Researcher: The target is tRNA(adenine(34)) deaminase from Oscillospiraceae.

Target sequence: MIDCELFVTLEPCAMCAGAIVNSRVERVVFGAFDHRFGACGSCFDLFSQGLNHKPEVISGVLQEECSQLMKDFFRKLREEKKAARKG

Starting binder: PPRIIIDDDGGILIIAVVDNKEDVKRAYEEAIKYIESMDISEEERELYINAQKILFQMMIKYFDQ

Predicted structure:
């Protein structure tokens, strides 16, 4: 299995947390919390459900920077969807 | 190598997988070269580069513990 550290700007959702378990990632480090879809502590904790692998989780690293980045990404994504509808 | 994953429901996962501190700098430099080679707008390029800078800082902060 892969001995790796996964770094992500936004708290993984259920789909991504499931992929982390299936890939046997040893540790997950994330910055911003996702209070809408976060499956690594905010809405629920997939890793505490007795699955066949449990990564160590370190959260809130550069939290404000990651939160601002995600706000910028969401704004850009909505602008692209708006442009695509006009095309 | 770092990956950028964009979810249509507004989830964006900017992911880096590294084994050690020496690989962090190499991975960052490779990601920047890749982003600079992409056929994208200048605004989008700046956003991706900023994301990589934040990931780099996260990795350095973690490994400097």
């Amino acid at each position: 299995m892969i001995d790796c550290e996964l770094f992500v700007t936004l708290e993984p959702c259920a789909m991504c947390a499931g992929a982390i378990v299936n890939s046997r990632v040893e540790r997950v480090v994330f910055g911003a919390f996702d209070h809408r879809f976060g499956a690594c502590g905010s809405c629920f904790d997939l890793f505490s459900q007795g699955l066949n692998h449990k990564p160590e989780v370190i959260s809130g690293v550069l939290q404000e920077e990651c939160s601002q980045l995600m706000k910028d990404f969401f704004r850009k994504l909505r602008e692209e969807k708006k442009a695509a509808r006009k095309g | 190598p770092p990956r950028i994953i964009i979810d249509d429901d507004g989830g964006i996962l900017i992911i880096a997988v590294v084994d050690n501190k020496e690989d962090v700098k190499r991975a960052y430099e490779e990601a920047i070269k890749y982003i600079e080679s992409m056929d994208i707008s200048e605004e989008e390029r700046e956003l991706y580069i900023n994301a990589q800078k934040i990931l780099f800082q996260m990795m350095i902060k973690y490994f400097d513990q």

Modeller: All structures and binding effects here are inferred by computation, not observed.

Researcher: Binder Y62 contacts target E5, F7, V29 and I58 and hydrogen-bonds to R27. After Y62I, does the binder bind more or less avidly?

Modeller: More avidly, by prediction, so this becomes the baseline. Isoleucine keeps target F7, V29 and I58. This greasy patch probably suits a compact aliphatic side chain.

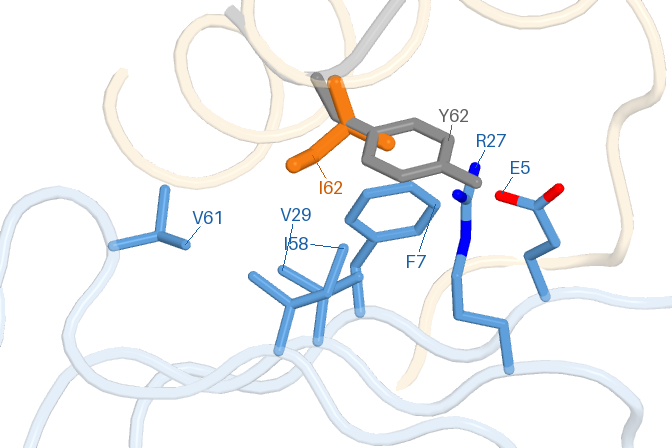
Y62I beside target F7, R27, V29 and I58, with the old side chain gray, the new orange and target residues blue. Throughout, dashed lines are the polar contacts of just the one model drawn; the discussion ignores those that don't recur across predictions.

Researcher: Binder I14 grazes target L6 and F7, A16 grazes E5, and E43 salt-bridges K76. Would I14V+A16P+E43A make a poorer binder?

Modeller: No, it is predicted to be about as good, and the baseline stays. V14 forms a backbone hydrogen bond with target F7, and proline meets E5 and F7. These gains may offset losses, including the salt bridge.

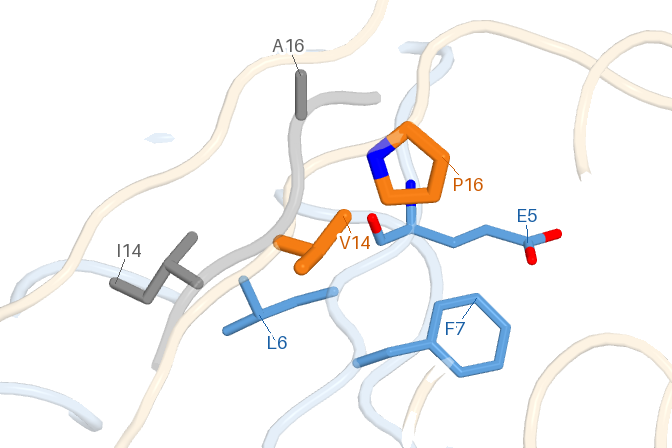
I14V+A16P beside target E5, L6 and F7.

Researcher: Binder L55 rests on target F7, V8 and T9. Does L55F improve complementarity?

Modeller: No, predicted binding worsens. The ring touches the same residues, but binder F63 loses target F7, suggesting crowding.

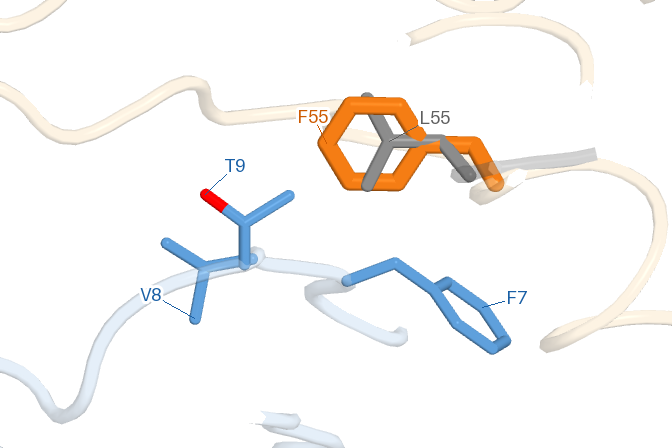
L55F beside target F7, V8 and T9.

Researcher: Binder I4 has no steady partner, and A51 touches target L69. True or false: I4E+A51N would favor binding.

Modeller: True, as modelled, and both carry forward. N51 keeps target L69 and hydrogen-bonds to T9, while binder E4 remains unengaged. The new bond plausibly helps, though neither mutation is tested alone.

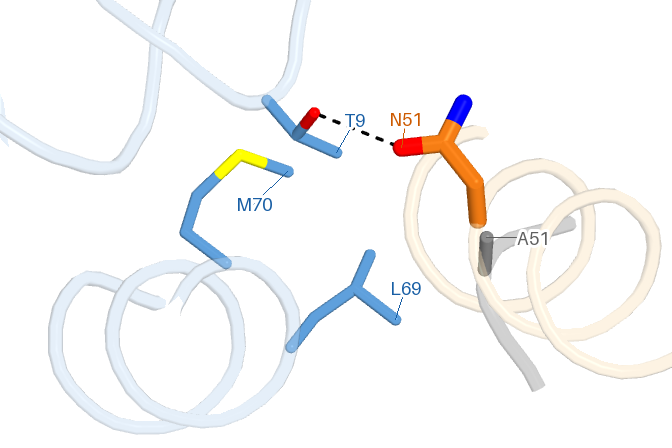
A51N beside target T9, L69 and M70.

Researcher: Back at binder L55, over target F7, V8 and T9, does the L55I variant bind more tightly than the baseline?

Modeller: No, computed binding is essentially unchanged, so leucine stays. Isoleucine makes the same contacts, presumably because its size and chemistry are similar.

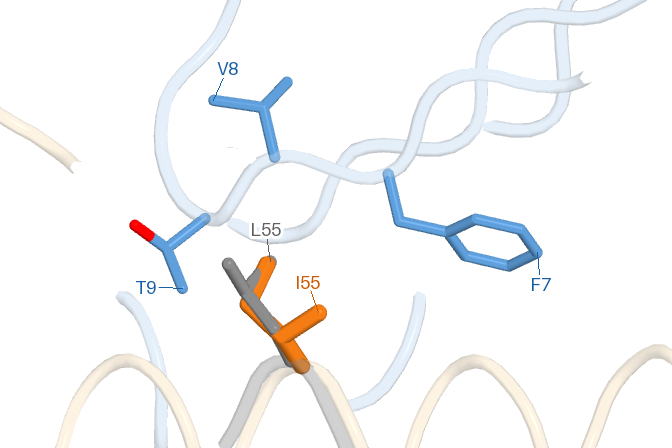
L55I beside target F7, V8 and T9.

Researcher: L13, on the binder's second strand, touches target L10. Say what L13Q does to the interaction.

Modeller: It tightens the predicted interaction and joins the baseline. Glutamine lies against target V8 and hydrogen-bonds to T9, which seems to welcome a polar partner here.

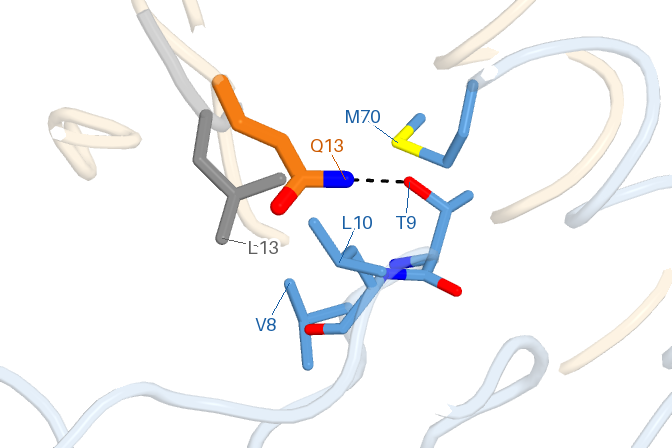
L13Q beside target V8, T9 and L10.

Researcher: Binder I5 and Y48 only brush target C16 and F73, respectively. After I5V+Y48M, is binding more or less avid?

Modeller: Less avid, the prediction suggests. Both replacements settle more fully against those partners, so the contacts don't explain the decline.

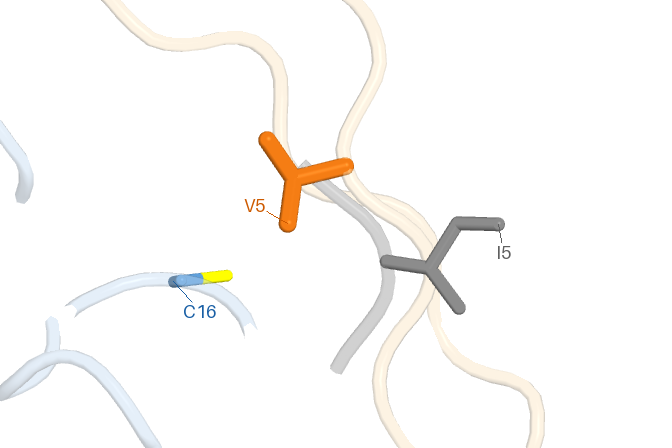
I5V beside target C16.

Researcher: Binder E43 salt-bridges target K76, while E44 sits against the like-charged target E80. Suppose E43D+E44N were present. Would the binder be poorer?

Modeller: Yes, a poorer one is predicted. N44 hydrogen-bonds to target E80, but the shorter D43 hardly reaches K76. Losing the bridge may outweigh the relief from repulsion.

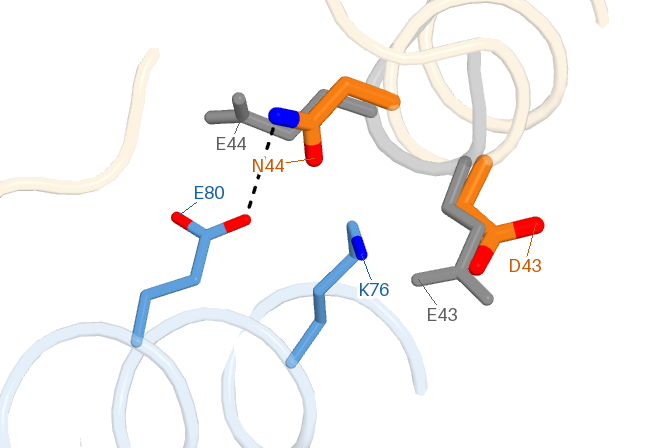
E43D+E44N beside target K76 and E80.

Researcher: Binder I12 lightly touches target F73. Does I12G improve the fit?

Modeller: No, modelled binding worsens greatly. Glycine just grazes target M70, and binder I54 loses target T9. Glycine's flexibility may unsettle the binder's second strand.

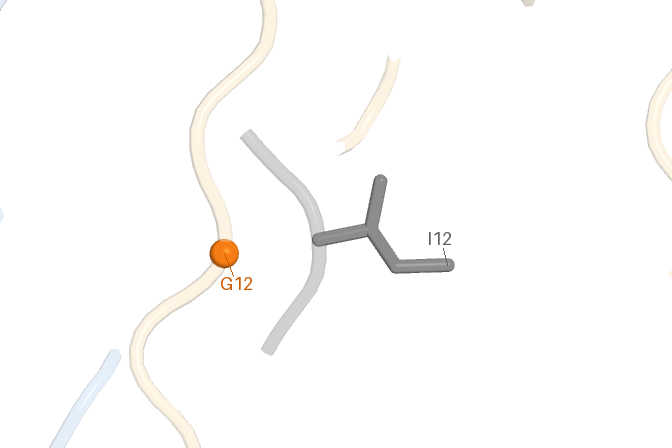
The binder's I12G site.

Researcher: Binder V17 contacts target M1, C4 and L6, and I54 contacts target T9, E65 and L69. True or false: V17I+I54R would favor binding.

Modeller: False; it is expected to disfavor binding strongly. I17 meets target C4 and V25, arginine retains only L69, and the binder shifts, losing a backbone hydrogen bond to target F7. A long, charged side chain may fit badly, but either mutation could be responsible.

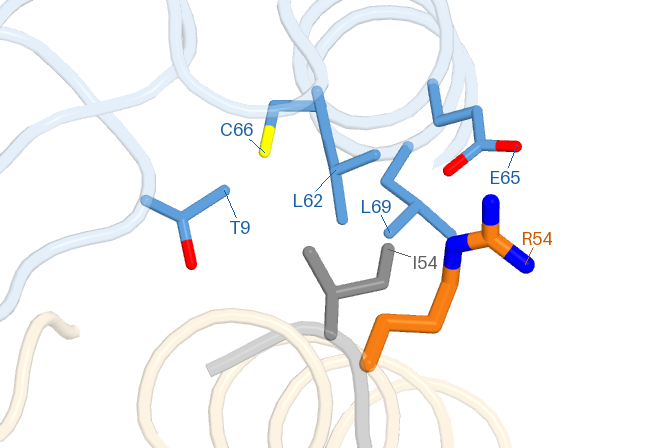
I54R beside target T9, E65 and L69.

Researcher: Binder E4 lacks a steady contact, and L47 lies against target D72, F73 and K76. Does E4K+L47V bind more tightly?

Modeller: No, predicted binding is weaker. Lysine finds no steady partner, and valine loses target D72. Either the shorter reach or the charge reversal could matter.

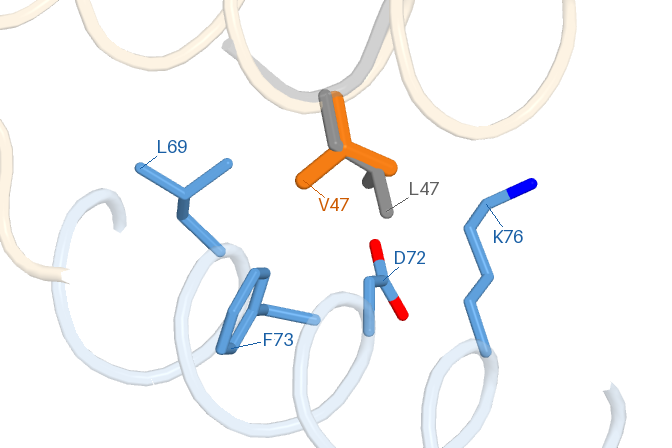
L47V beside target D72, F73 and K76.

Researcher: Say what L47F alone does, replacing that leucine against target D72, F73 and K76.

Modeller: It loosens the modelled interaction. The ring keeps target F73 but trades D72 and K76 for L69 and M70, perhaps because its bulk cannot fit where leucine sits.

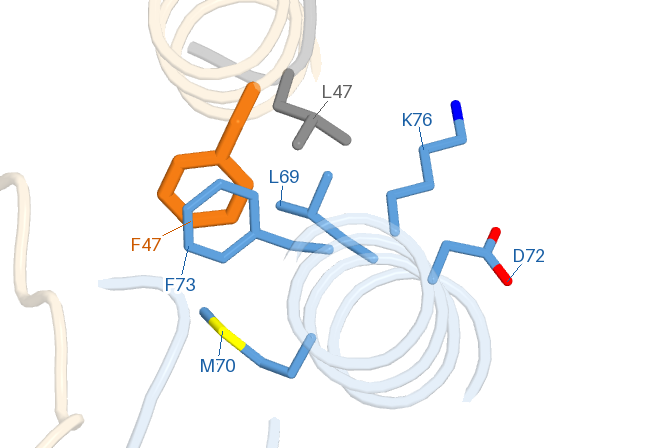
L47F beside target L69, M70, D72, F73 and K76.

Researcher: Binder I54 touches target T9, E65 and L69. After I54L, is binding more or less avid?

Modeller: Less avid, by prediction. Leucine keeps those partners and adds target C66, but binder E43 loses its salt bridge. Isoleucine's branching may seat the helix better.

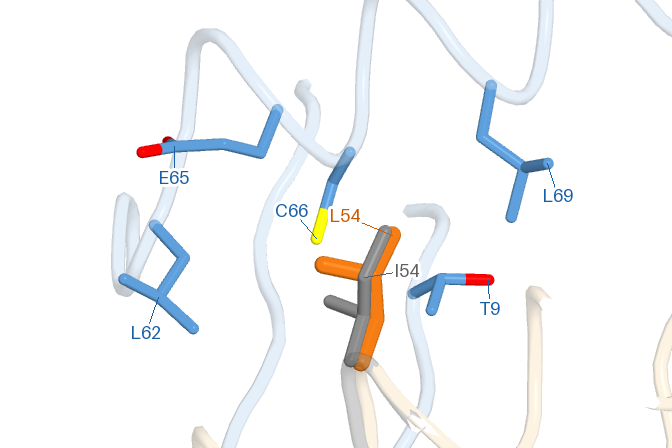
I54L beside target T9, E65, C66 and L69.

Researcher: Binder E4 is still unengaged, and I62 covers target F7, V29 and I58. Would E4D+I62L make a poorer binder?

Modeller: Yes, a far poorer one, as computed. Aspartate gains no steady contact, and leucine swaps target I58 for V61. Shape may matter at this patch, though aspartate could also weaken the binder's first strand.

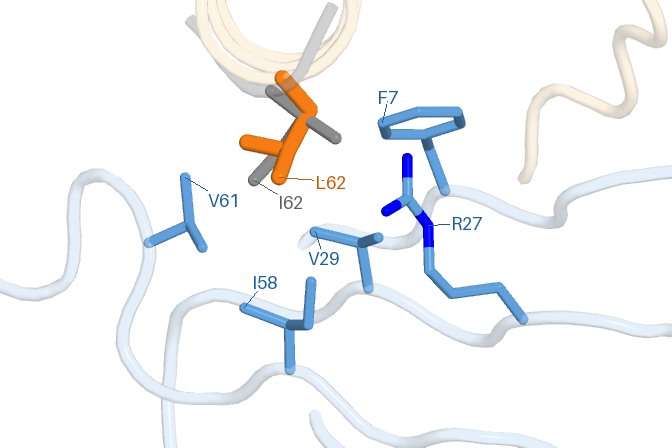
I62L beside target F7, V29, I58 and V61.

Researcher: Does L55H improve complementarity where the binder's leucine meets target F7, V8 and T9?

Modeller: No, predicted binding worsens sharply. Histidine hydrogen-bonds to target T9 but leaves F7, and binder I54 loses T9. Polar bonds apparently cannot replace hydrophobic packing here.

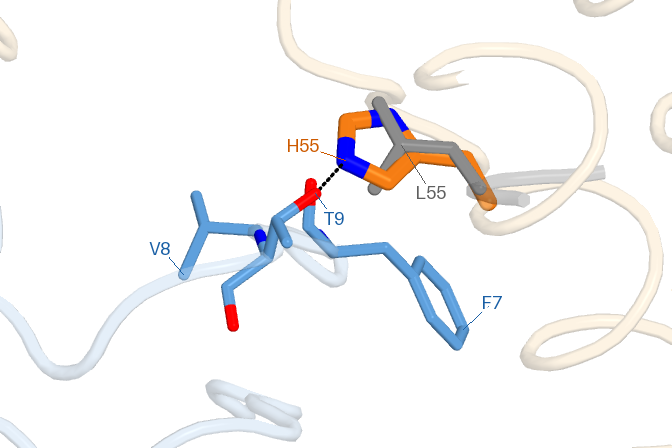
L55H beside target F7, V8 and T9.

Researcher: Binder loop residue D19 grazes target D3 and C4, E44 faces target E80, and L47 touches target D72, F73 and K76. True or false: D19K+E44I+L47N would favor binding.

Modeller: True, with a large predicted gain, and all carry forward. Lysine rests on target C4, isoleucine covers K76, L77 and E80, and asparagine keeps F73 while hydrogen-bonding to L69's backbone. Binder E4 now bonds to target C13's backbone. Removing acids near target D3 and E80 may ease repulsion, but no mutation can be credited separately.

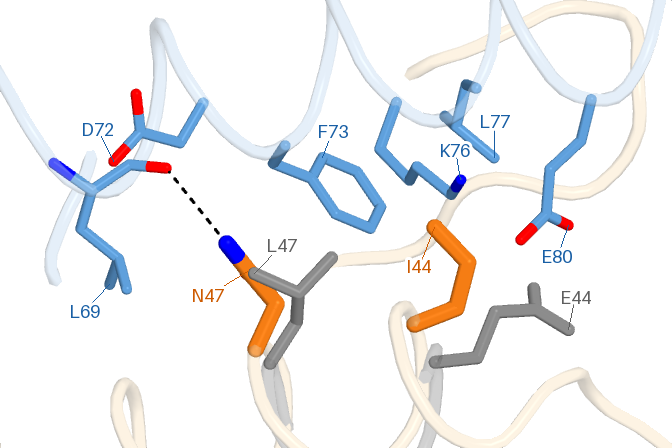
E44I+L47N beside target L69, F73, K76, L77 and E80.

Researcher: Binder D7 touches target L77, and A16 pairs backbones with target F7. Does D7R+A16L bind more tightly than the baseline?

Modeller: No, predicted binding is much weaker. Leucine keeps the pairing, while arginine reaches target L10 and F74 and salt-bridges D34. However, binder E4 loses target C13 and C16 contacts, and binder I6 loses target F73. Disturbing that first strand may cost more than the bridge returns.

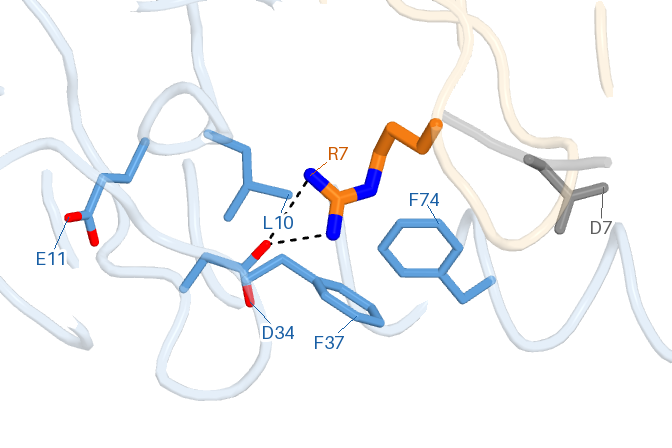
D7R beside target L10, D34 and F74, with the old binder laid onto the new pose.

Researcher: Which design is best overall?

Modeller: I4E+L13Q+D19K+E44I+L47N+A51N+Y62I, which has a confidently modelled interface and is predicted to bind far better than the start.

Final sequence: PPREIIDDDGGIQIIAVVKNKEDVKRAYEEAIKYIESMDISEEIRENYINNQKILFQMMIKIFDQ

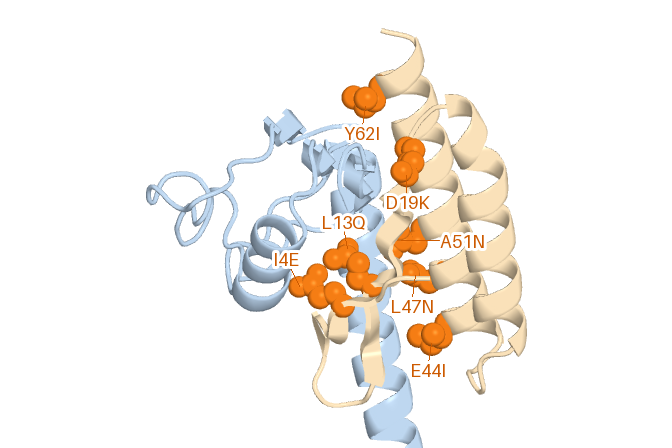
The final complex, with the target pale blue, the binder pale orange and side chains differing from the start as orange spheres.

Researcher: What does this target want from a binder?

Modeller: The predictions favor aliphatic side chains along the binder's second helix: leucine or isoleucine at 55 over target F7 and V8, isoleucine at 62 over F7, V29 and I58, and isoleucine at 54 against L69. Alongside, binder A16 and V18 pair backbones with target F7 and E5.

They also favor neutral amides at binder 13 and 51, bonding to target T9, and the combination of binder K19, hydrophobic I44 and backbone-bonding N47. Among these, only Q13 is tested alone.

They disfavor phenylalanine at binder 47 or 55, histidine at 55, glycine at 12 and even leucine at 54. A new hydrogen bond or salt bridge seems a poor bargain when it disturbs the packing that holds the binder in place.